# Reshaping a nanobody against a bacterial RraB-domain protein

The target is a bacterial protein containing a regulator of ribonuclease activity B (RraB) domain.

Target sequence, possibly a single domain: MISLQSLHDLFENMRSAPQVDVSARLLWGYFFFGETSEPLELLAEELERLGYTVVRLELTDDEFSYVLHVELIEHHTPQSLFDRNSELEALAAVHEGISYDGMDVGPVS

The site spans a target helix carrying S6, D9, L10, N13 and M14, neighbouring loops, and strands bearing the acidic E71, D101 and D104.

Starting nanobody: QVQLQESGGGLVQAGGSLRLSCAASGSRRLRVQRGWYRQAPGKQRELVAVILGSFLVYADSVKGRFTISRDNAKNTVYLQMDSLRPEDTAVYYCNAEDLSPGYEDYWGQGTQVTVSS

The two are predicted to dock like this:
């Protein structure tokens, strides 16, 4: 699991960027890997019910796994993002052969 | 094991241009941050330009002169440096971060950029 210190470091980098307002809602992406697509399809439906947007579910470039990419527009601190990662890791653990692979960030527009 | 290989440094006259490249090998999971830092003699390492998620981030001192970009097919990040000044003289370090489980922070060996007046 990504450490709280690593998330503090990420937010320090974001604060140095004039385009990034860490106090605002940003477009957070979250990624899951699976050996097959069916458990990820079930997870995607569950995440949609929780308010996430499914961006894609497809084979990885090397074709050994499937990746599920979901997004949510929300505000985070290092702590709240750590808590989100813990929540998503636990959600992935309910499904056989799925792992939570972390997050990414971008502008809302 | 991610390995970063910098190239493109060298000696250039003030007002000139250089293009730095940073190729990554060993992992395709470099989603969060790729970019460049620099360190001049006797100074602390400072951010020059990074691609953070889908944001482009520049130090104030290089805005309008430097352009960061990437080629995902080659897993390579570029720094186009135009209108170079003597104060841009430094060792430039390629950096990559992946904040997936097991967080990794990778650094290149550095490439010297020297700008003569």
């Amino acid at each position: 699991m990504i450490s709280l210190q690593s998330l503090h470091d990420l937010f320090e980098n974001m604060r140095s960027a004039p385009q990034v307002d860490v106090s605002a809602r940003l477009l957070w992406g979250y990624f899951f890997f699976g050996e097959t697509s069916e458990p990820l399809e079930l997870l995607a439906e569950e995440l949609e019910r929780l308010g996430y947007t499914v961006v894609r579910l497809e084979l990885t470039d090397d074709e050994f796994s499937y990746v599920l990419h979901v997004e949510l527009i929300e505000h985070h601190t290092p702590q709240s993002l750590f808590d989100r990662n813990s929540e998503l890791e636990a959600l992935a653990a309910v499904h056989e052969g799925i792992s939570y692979d972390g997050m990414d960030v971008g502008p809302v527009s | 094991q991610v390995q970063l290989q910098e190239s493109g440094g060298g000696l250039v006259q003030a007002g000139g241009s250089l293009r730095l490249s940073c190729a990554a090998s060993g992992s395709r999971r470099l989603r969060v941050q790729r970019g460049w830092y620099r360190q001049a003699p006797g100074k602390q390492r400072e951010l020059v330009a990074v691609i953070l998620g889908s944001f482009l981030v520049y130090a104030d001192s290089v805005k309008g002169r430097f352009t960061i970009s990437r080629d995902n097919a080659k897993n390579t990040v570029y720094l186009q440096m135009d209108s170079l000044r003597p104060e841009d003289t430094a060792v430039y370090y390629c950096n990559a971060e992946d904040l997936s489980p097991g967080y990794e922070d990778y650094w290149g060996q550095g490439t010297q950029v020297t700008v003569s007046s």

Nothing here is measured: the structures are computed, and each effect on binding reflects a prediction model's assessment of the interface. Every round starts from, and is compared with, the best design so far. Residues belong to the binder unless marked as the target's.

## Round 1: P101G

P101 in CDR3 grazes target M1. What happens when flexible glycine replaces this rigid proline?

Result: The change is predicted to be neutral and is not kept. Glycine makes no steady contact, suggesting that the original one matters little.

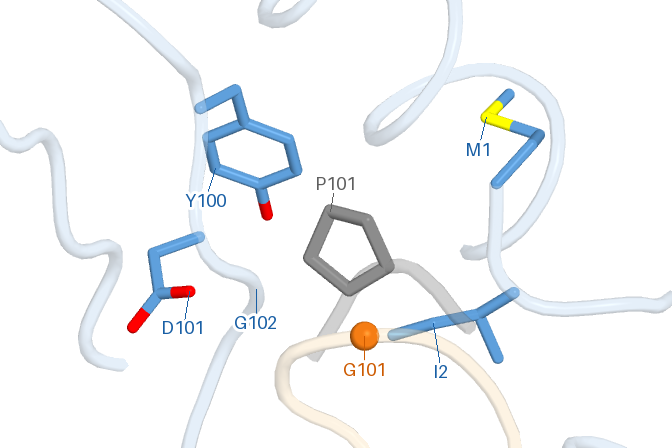
P101G near target M1 and I2, with the old side chain gray, the new orange and target residues blue. Only one of the repeated predictions is pictured each time, with dashes for its possible hydrogen bonds; the description keeps to bonds found in a majority of the models.

## Round 2: L52F, G53K, G102F

In CDR2, L52 rests on target M14 and G53 brushes target D104 and V105, while G102 in CDR3 has no steady partner. How do three larger residues fare?

Result: The set is predicted to be deleterious and is dropped. The binder cannot be placed reliably, so contacts offer no explanation.

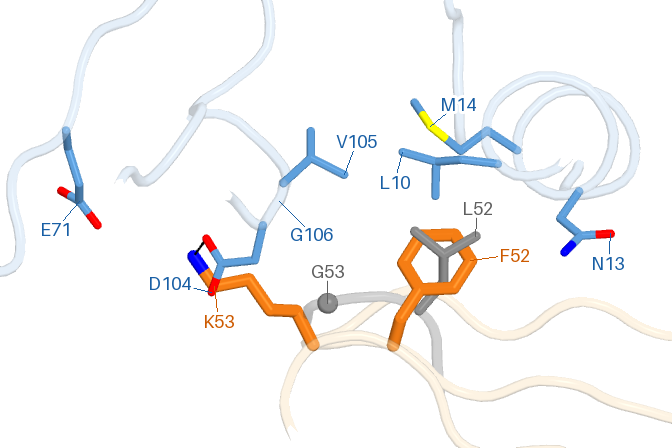
L52F and G53K with target M14, D104 and V105.

## Round 3: Y103F

Y103 in CDR3 lies against target S6. What does removing its hydroxyl do?

Result: This is predicted to be beneficial and is kept. F103 contacts target S6 and D9 and gains a backbone hydrogen bond to that serine. The less polar ring may settle better on the helix.

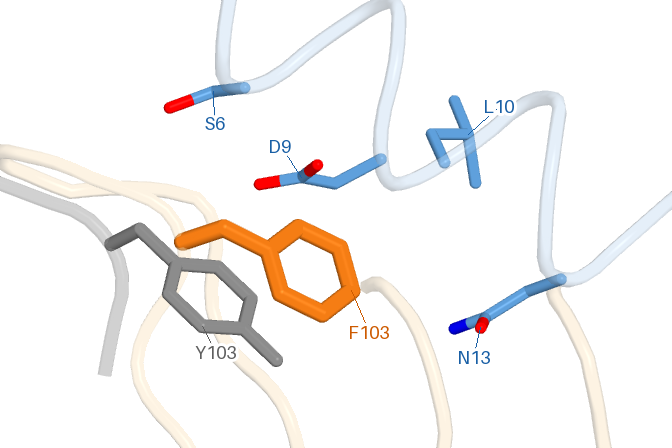
Y103F beside target S6 and D9, with the old binder laid onto the new pose.

## Round 4: R31Y, F55W

R31 in CDR1 touches target F31 and D104, and both salt-bridges and hydrogen-bonds to target D101. F55 in CDR2 covers target V20 and V105 through P107. What do tyrosine and tryptophan do here?

Result: The pair, predicted to be deleterious, is discarded. W55 adds target Q19 and L26, but Y31 disengages, R29 loses its salt bridge and L52 leaves the helix. New contacts elsewhere suggest a shifted fit, attributable to neither change alone.

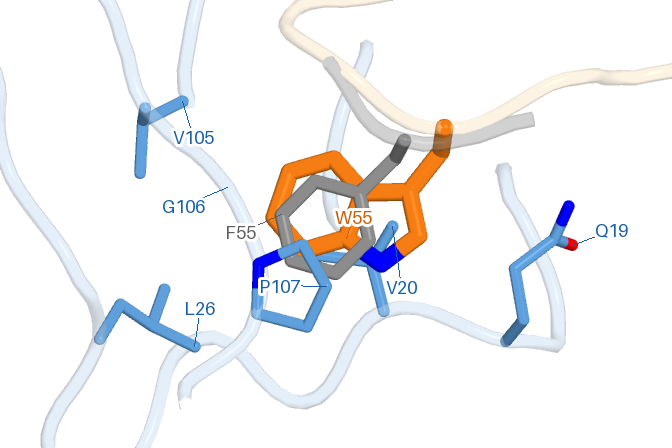
F55W among target Q19, V20, L26 and P107.

## Round 5: S54R, S100G

S54 in CDR2 pairs backbone to backbone with target V105, and S100 in CDR3 has no steady contact. What follows from lengthening one and trimming the other?

Result: Together they are predicted to be beneficial, and both carry forward. R54 keeps the pairing, salt-bridges to target E71 and D104, and hydrogen-bonds to the backbone of target L27. G100 only skims target I2. Charge complementarity is a plausible reason, though the changes are not separated.

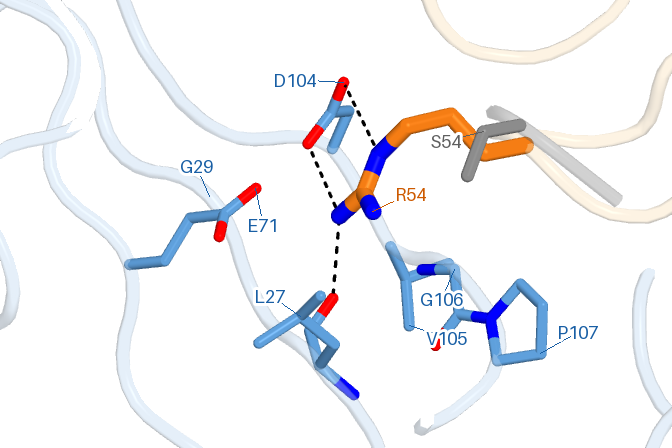
S54R with target L27, E71, D104 and V105.

## Round 6: R29I, F103L

R29 in CDR1 salt-bridges to target D101. F103 now lies on target D9 and L10, its backbone bonded to target S6. How do aliphatic replacements compare?

Result: They are predicted to be deleterious and are dropped. I29 disengages, and L103 retains only target D9. Since R28 takes over the salt bridge, the lost ring may be the greater cost.

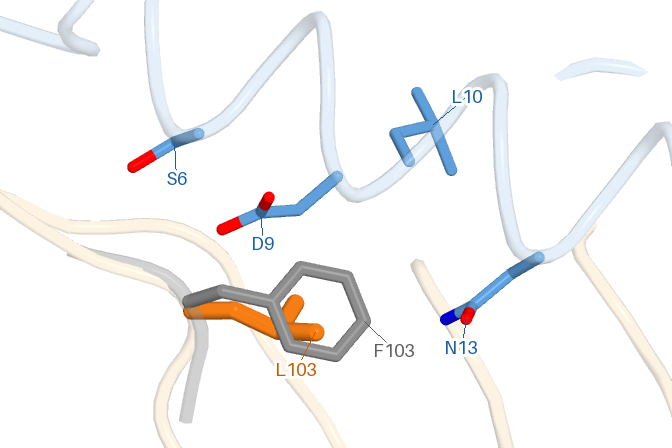
F103L beside target S6, D9 and L10.

## Round 7: P101S, G102D

P101 lightly touches target S3 and S6, and G102 just reaches the latter. Does making them polar matter?

Result: The pair is predicted to be neutral and is not kept. S101 gains a backbone hydrogen bond to target S3 while D102 stays peripheral, apparently adding little.

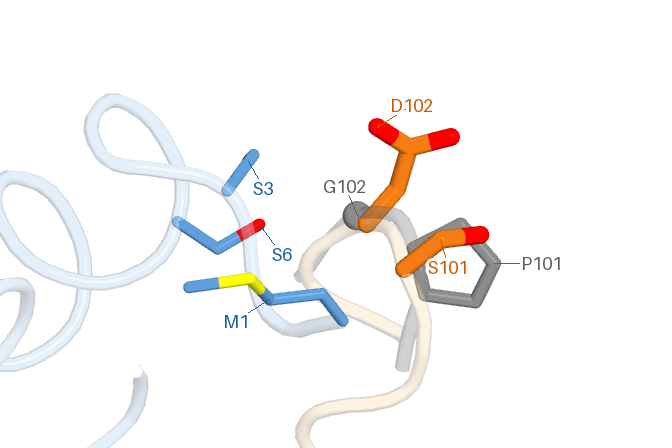
P101S and G102D near target S3 and S6.

## Round 8: L30S, R31I, P101S

L30 in CDR1 has no steady partner, R31 engages target F31, D101 and D104, and P101 skims target S3 and S6. What comes of replacing all three?

Result: The effect is predicted to be neutral, and the best design so far stands. None of the new residues holds a contact, so the R31 salt bridge appears dispensable.

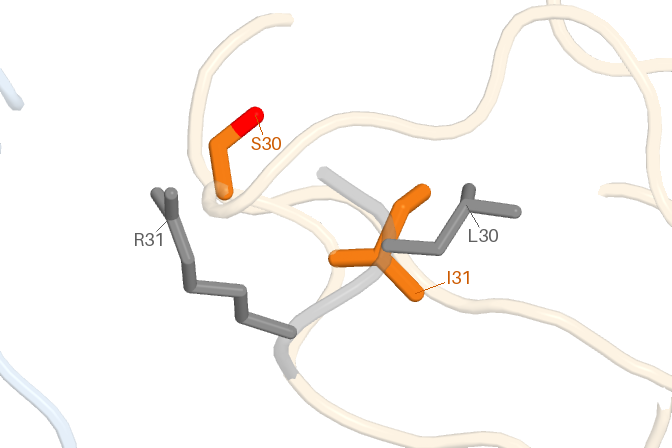
R31I and L30S, with the old binder laid onto the new pose and no target residue close enough to draw.

## Round 9: L99S

L99 in CDR3 nestles against target I2 and S6. How does a small polar residue fare?

Result: Serine is predicted to be deleterious, so leucine stays. S99 only brushes target I2 and D101 through M103, while R31, V32 and E97 each lose a contact. The shorter side chain may loosen the surrounding fit.

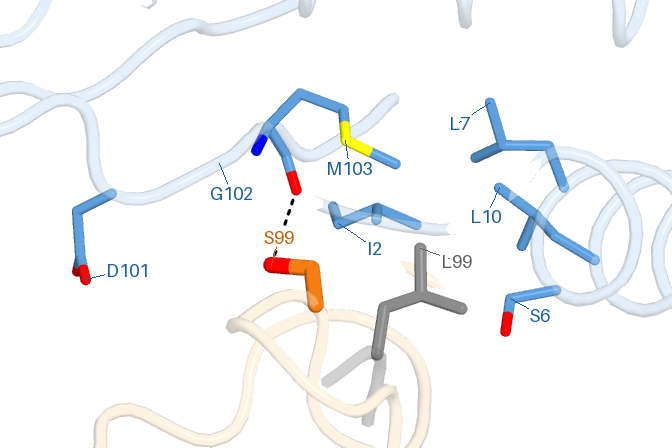
L99S with target I2, S6 and M103.

## Round 10: L52V, R54L, L56V

In CDR2, L52 meets target N13 and M14, R54 bridges target E71 and D104, and L56 grazes target Q19. What do shorter, uncharged side chains do?

Result: The trio is predicted to be strongly deleterious and is discarded. No reliable pose emerges. Leucine cannot form arginine's salt bridges, a possible cause, though either valine could contribute.

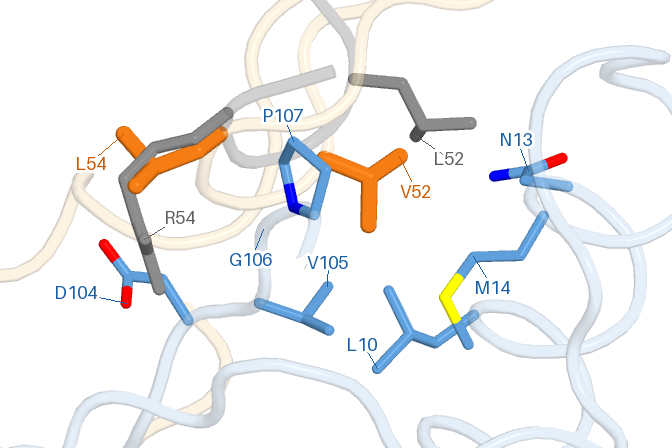
R54L and L52V with target N13, M14 and D104.

## Round 11: G102D

G102 makes glancing contact with target S6. What does aspartate do by itself?

Result: It is predicted to be neutral and is not kept. D102 remains at the margin, and new contacts from L99 and G100 bring no evident advantage.

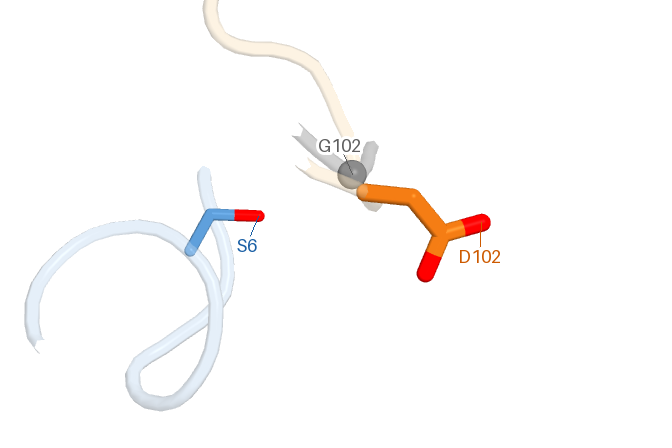
G102D beside target S6.

## Round 12: E97V, G102D

E97 in CDR3 hydrogen-bonds to target N13, and G102 skims target S6. What if the first loses a charge as the second gains one?

Result: The combination is predicted to be beneficial, and both stay. V97 has no steady contact and D102 remains marginal, but G100 makes backbone hydrogen bonds to target S3 and S6, and L99 reaches target L10. Given round 11, E97V probably makes the difference, perhaps by removing a charge near an acidic target.

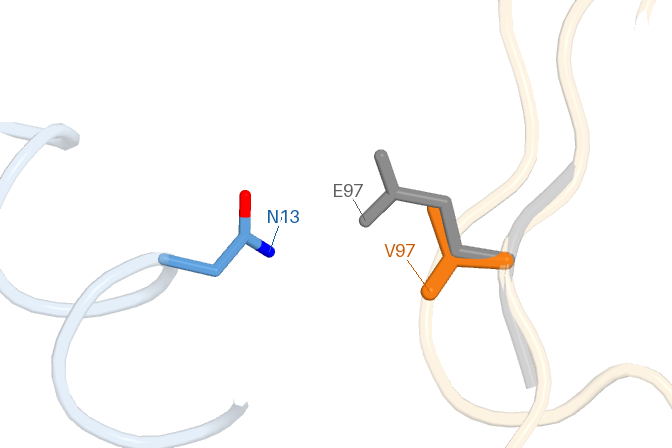
E97V beside target N13.

## Round 13: R54S, V57H

R54 bridges target E71 and D104, while V57 in CDR2 sits on target A17 and Q19. How do serine and histidine compare?

Result: This pair is predicted to be strongly deleterious and is dropped. S54 keeps only the backbone pairing with target V105, and H57 meets target P18 and Q19. The lost salt bridges are a likely contributor.

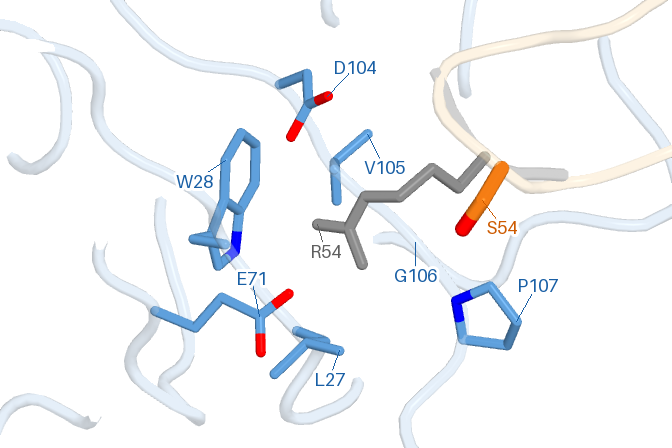
R54S with target E71, D104 and V105.

## Round 14: G53D, R54S, P101V

G53 grazes target V105, R54 holds both salt bridges, and the P101 backbone bonds to target S3. What happens when all three change?

Result: Predicted to be strongly deleterious, the set is discarded. The pose is too uncertain to read, but adding an acid while removing arginine could repel the acidic strands.

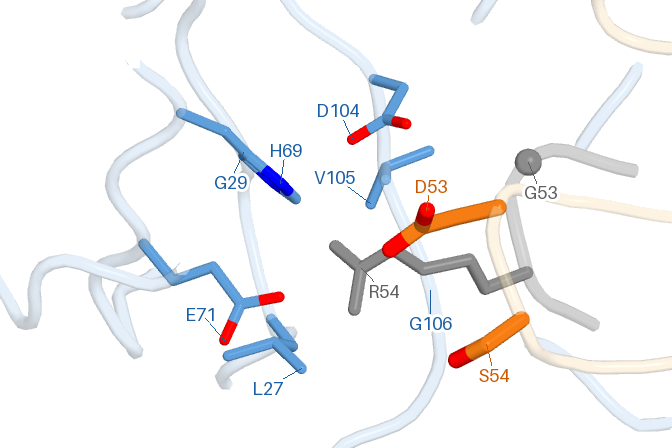
R54S and G53D near target E71, D104 and V105.

## Round 15: V32F, Q33Y

In CDR1, V32 brushes target L10 and Q33 hydrogen-bonds to target N13. What do two aromatic rings do?

Result: They are predicted to be deleterious and are not kept. F32 contacts both helix and strands, including target L10, W28 and M103, while Y33 touches target N13 without the hydrogen bond. L99 and F103 each lose a contact, so the bulk may disturb CDR3.

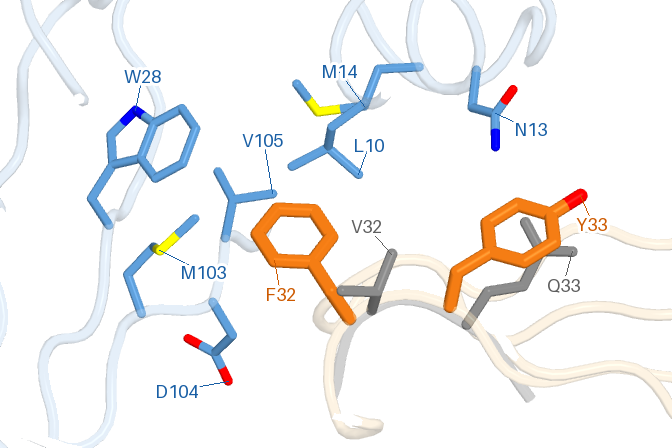
V32F and Q33Y among target L10, N13, W28 and M103.

## Round 16: L99E

L99 now rests on target I2, S6 and L10. How does a charged residue fare?

Result: Glutamate is predicted to be neutral, and leucine remains. E99 only skims target I2 and M103, and G100 loses its hydrogen bonds, but P101 and D102 form new ones with target S3. These may supply compensation that serine lacks in round 9.

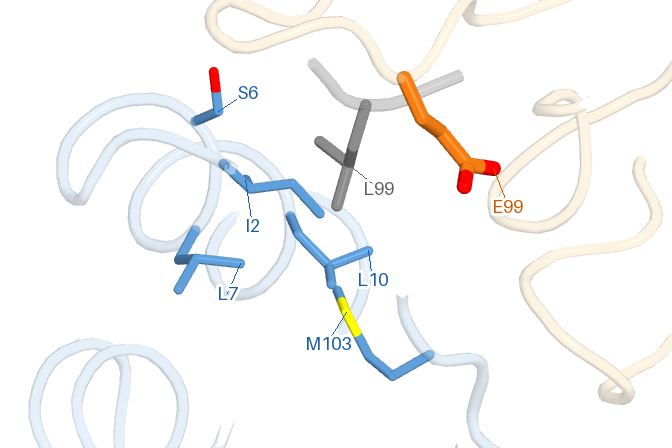
L99E with target I2, L10 and M103.

## Round 17: V32I, R34M, F103Y

V32 grazes target L10, R34 in CDR1 has no steady partner, and F103 lies along target S6, D9, L10 and N13. What do these replacements do together?

Result: The trio is predicted to be beneficial and carries forward. Y103 hydrogen-bonds to target N13 and, through its backbone, target S6. I32 meets target D104, M34 makes no steady contact, and L30 replaces R31 against target F31 and D101. The hydroxyl disfavored in round 3 may suit these altered surroundings, or the other changes may outweigh it.

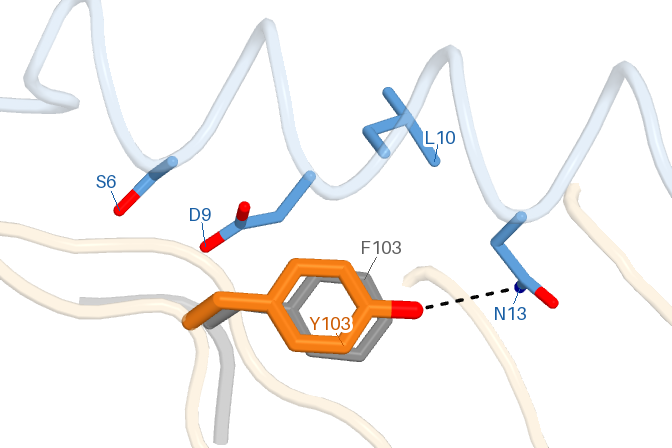
F103Y along target S6, D9, L10 and N13.

## Round 18: P101S, Y103R

The P101 backbone bonds to target S3, and Y103 lines the helix, including acidic target D9. How do serine and arginine fare?

Result: The pair is predicted to be strongly deleterious and is dropped. S101 still bonds to target S3, but R103 keeps only its backbone bond to target S6, and Q33 and G100 lose their hydrogen bonds. Because P101S appears in two neutral rounds, losing the ring is the likelier cause.

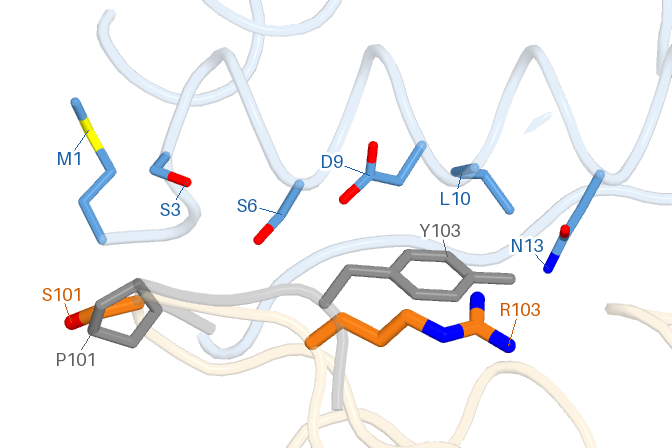
Y103R and P101S with target S3, S6, D9 and N13.

## The accumulated changes: V32I, R34M, S54R, E97V, S100G, G102D

The overall best comes from round 17. Its interface is confidently modelled and predicted to be far better than the starting one.

Final nanobody: QVQLQESGGGLVQAGGSLRLSCAASGSRRLRIQMGWYRQAPGKQRELVAVILGRFLVYADSVKGRFTISRDNAKNTVYLQMDSLRPEDTAVYYCNAVDLGPDYEDYWGQGTQVTVSS

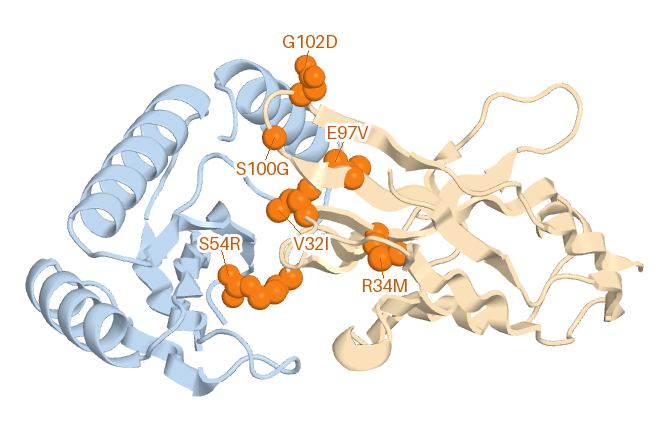
The final complex, with the target pale blue, the binder pale orange and side chains that differ from the start as orange spheres.

## What this target wants

On the strands, the predictions favor arginine at binder position 54, bridging target E71 and D104 while its backbone pairs with target V105. Hydrophobic L52, F55 and V57 accompany it. Along the helix, they favor an aromatic ring at 103, with Q33 hydrogen-bonding to target N13. Uncharged valine is preferred at 97, and leucine or glutamate over serine at 99. Binder positions 31, 101 and 102 tolerate some substitutions.

The predictions disfavor combinations that remove R54 or the ring at 103, replace G53 with a charged residue, or put rings at both 32 and 33. Extra contacts alone do not ensure better predicted binding.